The target is a bacterial DUF1579 domain-containing protein: MLQIASSRAPAPVRTSFAAVALLTLAAGPIAAQPSPLHDPLLDRLIGEWVLEGTIEGAQVTHDVLIDRVLGQHYVRIHEVARERDSTGATAYEAIVFIGWDESSQRYACLWLDSTGGEGISGQAIGYGEASGDSIPLVFHFPDGSPFYNTFLYDRAADTWQWHLDGEVDGQRQPFARVTLSRTR

The starting binder is a nanobody, numbered sequentially along its chain: QVQLQESGGGLVAAGGSLRLSCAASGNDISYYIMGWYRQAPGKERELVASISGSGRTNYADSVKGRFTISRDNAKNTVYLAMASLKPEDTAVYYCAAARPGWWTFGGLRESYVDYWGQGTQVTVSS

Computed backbone of the complex, before any changes:
């Protein structure tokens, strides 16, 4: 087959080799966008924090460790209340994973905590996309009603605010207002 | 341990009123979301009302407009004011306490409850 065509139009045949060269050009400076999980905003979460503010009207103080885990495929949040219950156990603990859900093109956040919740179920997973210095996540209760968990970065202070809100009759109602400050 | 003790149950005529109290001891309940459950014979236990530490309330549809939950954190006590009582309100009423987590925003589920009272009987006669 080489052929015959060896005498065929040099320009079109050389286009076949130019196409091979163009394939190498297509591999050139097309830089993939950083994975949304490795977005610089998420890097601002990493560290050791003290969480302070209100949950359901009660003043709380929690220790928070946030790191990248499991081959950097997840951001893990480990939150532990300084408050103790009457048995001496911590009043609250959460282990949270944030990853990227490729199929829906959103962050996925698995929230497990010491209240037990719905266990490891779809209701324990919230979704959202970063917007500016904000990461708004939405979870759903079994009845379909939403719960909003928004991480807000304050660049000037290098702090985070977490705004947790439910919804009653179509209106957001505050559940928690807390600020994370880096430990020294 | 938190210990919860209900009082104020009894027999009341239909259309009447009753006020339940739940006194807590062993810990300060101001941190807790508090609620009232009820169980009629042969039925599953159901949430009647809940109140958060910030005062946010939730009611079962069957009691909205007739029942009022309130809390007095200084007295470590939760109340259920029941008005316009119906025979179908007849049940054992249980006080409940749960540590707050975002799961409890939509109201208490039985699996979230950390502490239960022993219950108080409410009987509504026709």
């Amino acid at each position: 087959m080489l052929q015959i065509a060896s005498s065929r139009a040099p320009a079109p045949v050389r286009t076949s080799f130019a196409a091979v060269a163009l394939l190498t050009l297509a591999a050139g400076p097309i830089a993939a966008q950083p994975s949304p999980l490795h977005d610089p905003l998420l890097d601002r979460l990493i560290g050791e924090w003290v969480l302070e503010g209100t949950i359901e009207g009660a003043q709380v103080t929690h220790d928070v460790l946030i790191d990248r885990v499991l081959g950097q495929h997840y951001v893990r949040i480990h939150e532990v209340a300084r408050e103790r219950d009457s048995t001496g156990a911590t009043a609250y603990e959460a282990i949270v994973f944030i990853g990227w859900d490729e199929s829906s093109q959103r962050y996925a956040c698995l929230w497990l905590d010491s209240t037990g919740g719905e266990g490891i179920s779809g209701q324990a997973i919230g979704y959202g996309e970063a917007s500016g210095d904000s990461i708004p996540l939405v979870f759903h209760f079994p009845d379909g009603s939403p719960f909003y968990n928004t991480f807000l970065y304050d660049r000037a202070a290098d702090t985070w605010q977490w705004h947790l809100d439910g919804e009653v009759d179509g209106q957001r109602q505050p559940f928690a207002r807390v600020t994370l400050s880096r430990t020294r | 341990q938190v210990q919860l003790q209900e009082s104020g149950g009894g027999l009341v005529a239909a259309g009447g009123s009753l006020r339940l109290s739940c006194a807590a001891s062993g810990n300060d309940i101001s941190y807790y979301i508090m609620g009232w459950y009820r169980q009629a014979p042969g039925k599953e236990r159901e949430l009647v009302a809940s109140i958060s530490g910030s005062g946010r309330t939730n009611y079962a549809d069957s009691v909205k407009g007739r029942f009022t939950i309130s809390r007095d954190n200084a007295k470590n006590t939760v109340y259920l004011a029941m008005a316009s009582l119906k025979p179908e309100d007849t049940a054992v009423y249980y006080c409940a306490a749960a540590r707050p987590g975002w799961w409890t925003f939509g109201g208490l589920r039985e699996s979230y409850v950390d502490y239960w009272g022993q219950g108080t009987q409410v009987t509504v006669s026709s």

None of these binders has been made or tested, so every structure and binding effect described here is a prediction.

The first mutant changes W to G at position 103, in the binder's CDR3, where the tryptophan rests against target G117, E118, Q123 and A124. It is predicted to bind far worse than the starting design, which remains the template for further substitutions. No reliable pose emerges. Glycine probably both empties the site and loosens the loop.

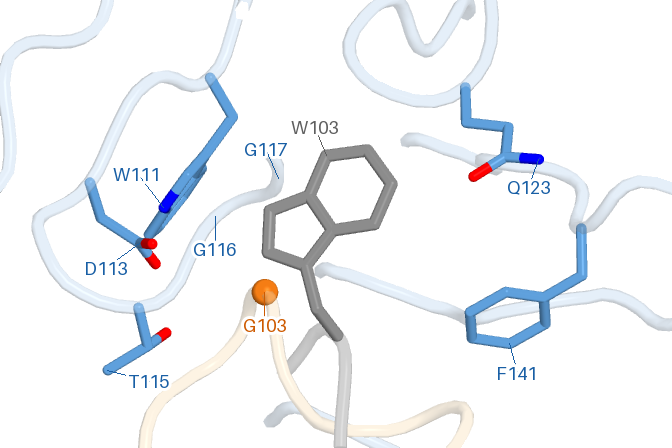
W to G at position 103 near target W111, G117 and Q123, with the old side chain gray, the new residue orange and target residues blue. These views use one predicted model apiece and draw its polar contacts as dashes; some don't hold up in repeat predictions, and the text doesn't count them.

The next mutant pairs P to M at position 100 with W to Y at position 102. The proline only grazes target E56 and T115, while the tryptophan sits among target W111, F139, F141, F147 and F175. The pair is inferior by the score and is dropped. Its placement is uncertain. Tyrosine may fill the aromatic pocket less fully, but the two effects cannot be separated.

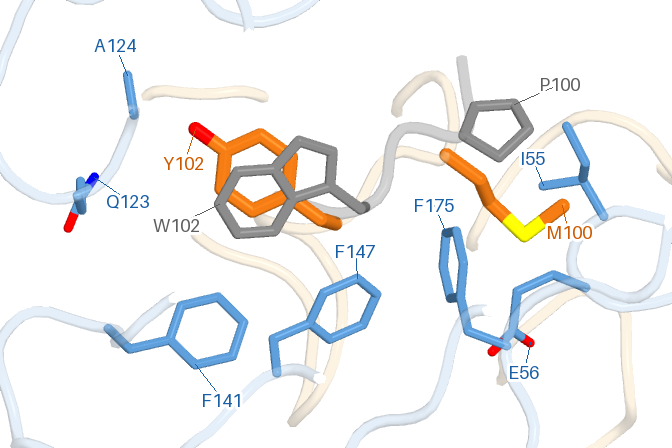
W to Y at position 102 and P to M at position 100, with target E56, F141, F147 and F175.

Changing T to G at position 104 removes a CDR3 side chain that has no consistent target contact. This mutant is predicted to bind worse, so threonine stays. It cannot be placed with confidence, and lost contacts offer no explanation. The branched threonine may help shape the loop.

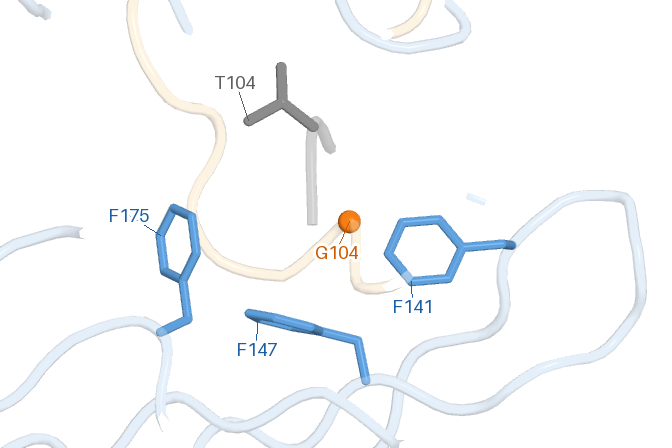
T to G at position 104, laid onto the template's pose near target F141, F147 and F175.

Two CDR3 substitutions come together next: F to W at position 105 and Y to W at position 112. The phenylalanine lies against target F141, F147, G166, E167, V168, Q173 and F175, and the tyrosine touches target G117 and hydrogen-bonds to E118. The mutant is superior by the score and becomes the template. Binder W105 keeps the same neighbors except E167, while W112 contacts target T115 and G117 and trades the E118 bond for one to the T115 backbone. Binder W103 also reaches target F141. Larger rings may cover these surfaces better, though neither substitution can be credited alone.

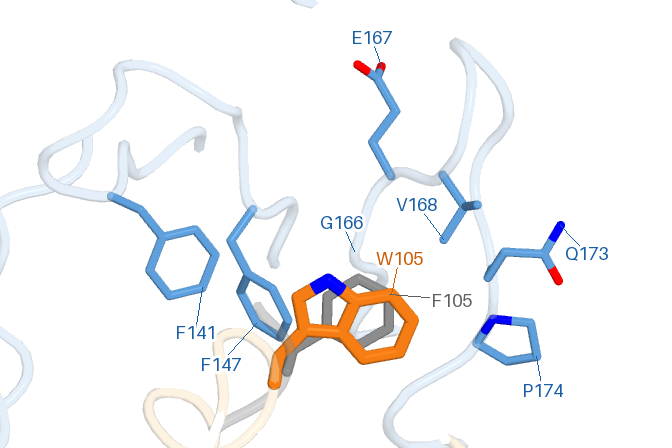
F to W at position 105 among target F141, F147, V168 and Q173.

On this template, W to R at position 103 replaces the ring that touches target G117, E118, Q123, A124 and F141. The mutant is predicted to bind better and is carried forward. Arginine packs only against target A124. Binder G101 gains a backbone hydrogen bond to target T115, while W112 loses its bond there and W102 loses contact with target F175. A flexible, positive side chain plausibly suits a site near the acidic target residues D113 and E118, although this model shows no salt bridge from it.

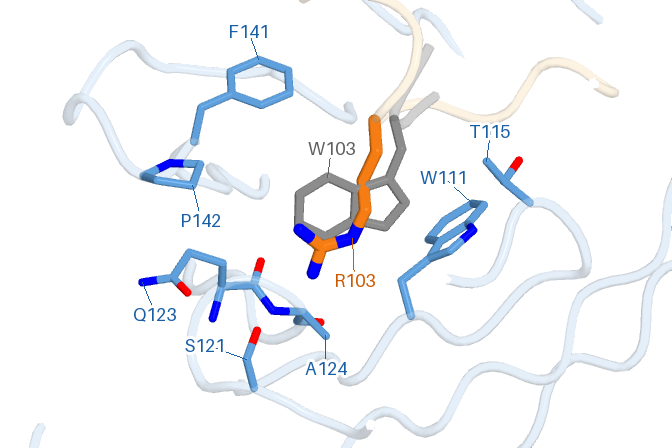
W to R at position 103 beside target T115, Q123, A124 and F141.

Next door, W to R at position 102 alters the residue nestled among target W111, F139, F141 and F147. By the score, this is far inferior, and the template stands. Arginine hydrogen-bonds to the target Q123 backbone but keeps only F139 and F147 as packing partners, and binder G101 loses its bond to target T115. A polar bond probably cannot repay the cost of putting a charge in a greasy pocket.

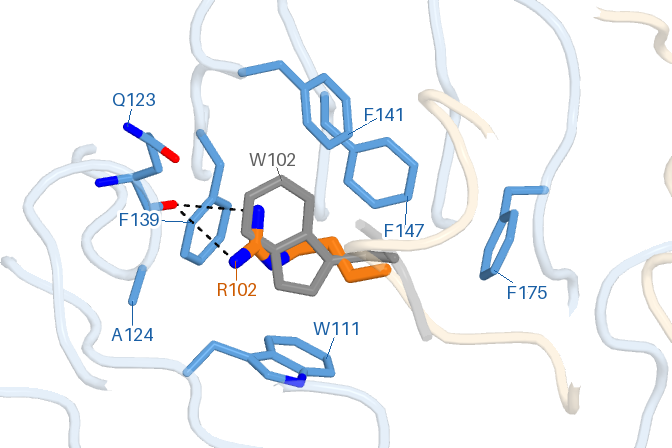
W to R at position 102 with target W111, Q123, F139, F141 and F147.

Another mutant combines S to N at position 52, in CDR2, with T to L at position 104. The serine hydrogen-bonds to target E56, and the threonine now brushes target T115 and F175. The pair is predicted to bind far worse, and neither is kept. There is no dependable pose to inspect. Asparagine might fit poorly beside E56, or leucine might disturb CDR3.

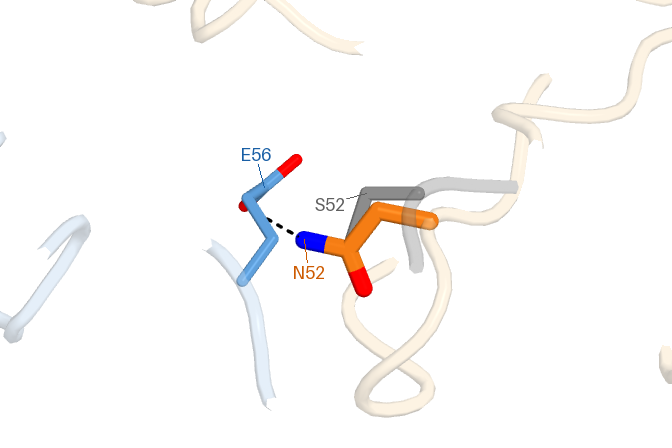
S to N at position 52 next to target E56.

In CDR1, N to L at position 27 replaces a side chain that leans on target D85. Superior by the score, this mutant becomes the template. Leucine itself hardly meets D85, but binder V2 now packs there, binder G26 forms a backbone-to-backbone hydrogen bond with target S86, and binder Y31 bonds to the target Q59 backbone. The benefit seems indirect, perhaps arising from how the neighboring residues settle.

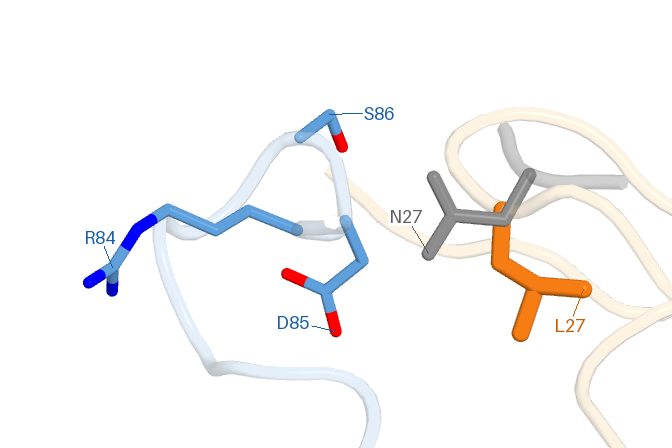
N to L at position 27 alongside target R84, D85 and S86.

Back in CDR3, W to R at position 112 exchanges the ring that rests on target T115. The mutant is predicted to bind worse, so tryptophan remains. Arginine still contacts T115 and adds a hydrogen bond to its backbone, but binder R99 and G101 lose their own backbone bonds to that residue. The local gain apparently comes at the expense of the surrounding network.

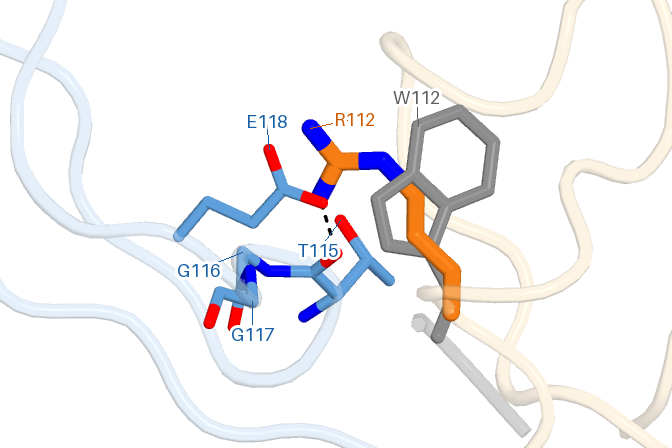
W to R at position 112 near target T115, G116, G117 and E118.

The next pair is Y to D at position 31 and R to E at position 103. The tyrosine touches target A58, V60 and E83 and bonds to the Q59 backbone, while the arginine lightly contacts target W111, D113, G116, A124 and F141. This mutant is far inferior by the score and is set aside. Binder D31 retains only target A58, and binder E103 sits near the like-charged target D113. Binder Q1, V2 and G26 lose their hold on target D85 and S86, although contacts form elsewhere with target E56 and E83. Lost packing and charge repulsion could both contribute.

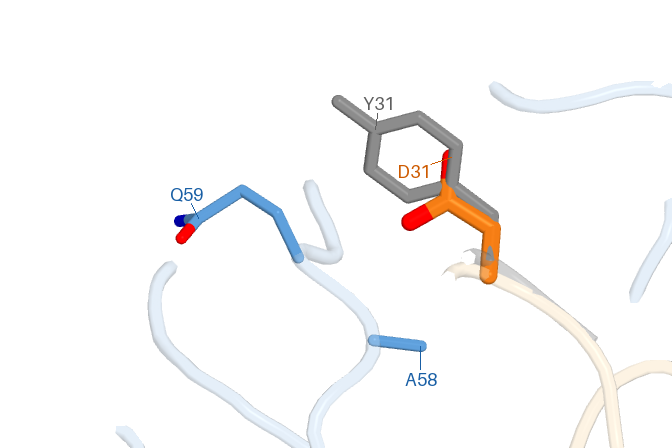
Y to D at position 31 near target A58 and Q59, with the template laid onto the mutant's pose.

With S to R at position 30, a CDR1 residue that skims target A58 becomes long and charged. Predicted binding is about the same, and the template keeps serine. Arginine also just skims A58, suggesting that this position lies at the edge of the interface.

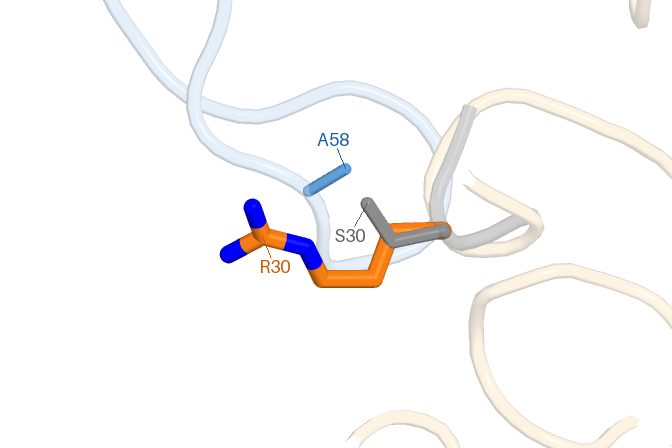
S to R at position 30 beside target A58.

The substitution T to G at position 104 returns on the current template, where threonine makes glancing contact with target T115 and F175. Here it is predicted to bind far worse, and threonine again stays. Glycine makes no lasting contact. Binder R99 and G101 lose their bonds to target T115, binder W102 trades target Q123 for F175, and binder R103 picks up target G117. These scattered shifts support the idea that threonine holds the loop in shape.

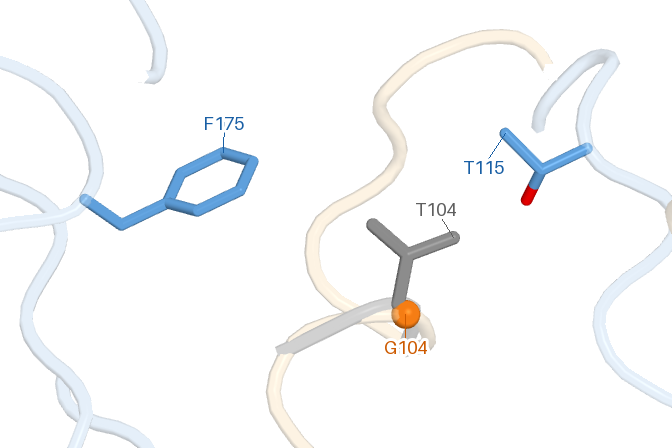
T to G at position 104 with target T115 and F175.

Changing R to Y at position 103 puts a ring where arginine loosely meets target W111, D113, G116, A124 and F141. The result is far inferior by the score, leaving the template unchanged. Tyrosine bonds to the target W111 backbone and lies against G117 and E118, and binder W102 gains target F175. However, binder Q1, V2 and G26 let go of target D85 and S86. The ring may shift the whole binder, and it also removes a positive charge near target D113.

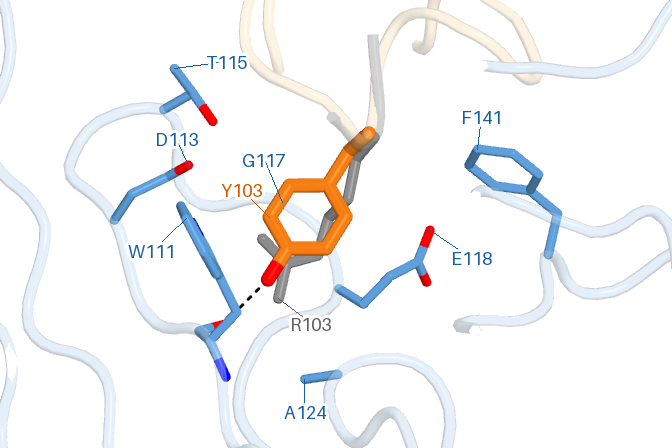
R to Y at position 103 among target W111, D113, G117 and E118.

The substitution P to I at position 100 replaces a proline in faint contact with target Y92 and T115. This mutant is predicted to bind better and is adopted. Isoleucine packs against target E56 and F175, the backbones of binder G53 and S54 gain bonds to E56, and binder Y31 reaches target A91, although binder W102 loses target Q123. The branched hydrophobic side chain probably fills space that proline leaves open.

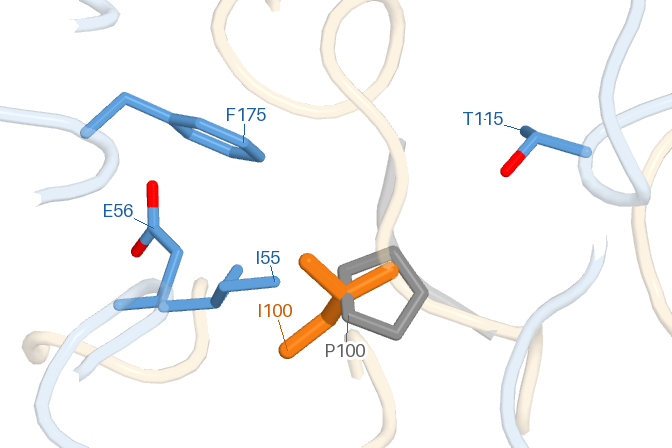
P to I at position 100 with target I55, E56, T115 and F175.

With W to N at position 105, a small polar residue replaces the ring covering target F141, F147, G166, V168, Q173 and F175. The mutant is predicted to bind far worse and is discarded. No trustworthy pose is found, and asparagine is probably too small and polar for this largely hydrophobic patch.

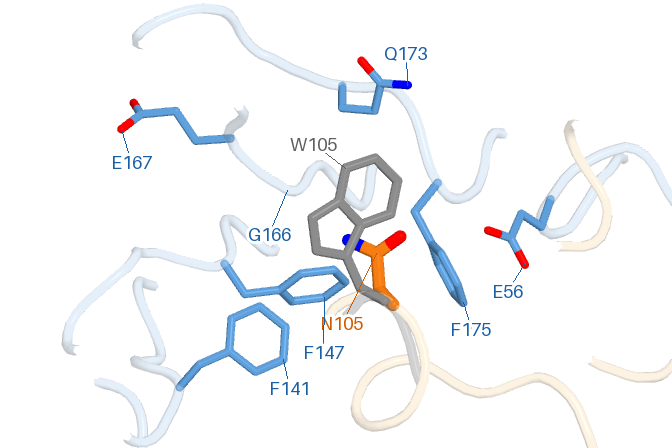
W to N at position 105 near target F141, F147, Q173 and F175.

The best design carries L27, I100, R103, W105 and W112, has a confidently modeled interface, and is predicted to bind far better than the starting nanobody: QVQLQESGGGLVAAGGSLRLSCAASGLDISYYIMGWYRQAPGKERELVASISGSGRTNYADSVKGRFTISRDNAKNTVYLAMASLKPEDTAVYYCAAARIGWRTWGGLRESWVDYWGQGTQVTVSS

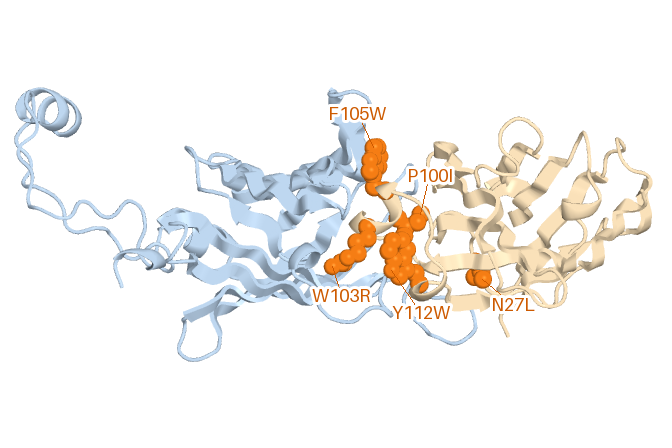
The final complex, with the target pale blue, the binder pale orange and the side chains that differ from the start as orange spheres.

The predictions favor a binder whose CDR3 covers the target's aromatic surface with large rings. Binder W102 meets target W111, F139, F141 and F147, while binder W105 extends that cover to V168 and F175. A branched hydrophobe at binder position 100 spans target E56 and F175, and tryptophan is preferred to arginine at position 112, against target T115. Arginine is the best residue tried at position 103, and in the final model it forms a salt bridge with target D113.

Around this core, the favored design answers the target's acidic residues with positive charges and hydrogen-bond donors. Binder R99 pairs with target D85 and binder R109 with target E118, though neither is varied here, and binder S52, G53 and S54 all bond to target E56. Binder Y31 lies across target A58, V60, E83 and A91, while binder L27 and T104 appear to help by positioning their neighbors.

The predictions argue against charged or small polar residues in place of the tryptophans, glycine at position 103 or 104, and tyrosine at position 103. Acidic residues at positions 31 and 103 also look unfavorable, though they are tried only together. Substitutions that add a local contact while releasing the binder's backbone bonds to target T115 or S86 are likewise disfavored.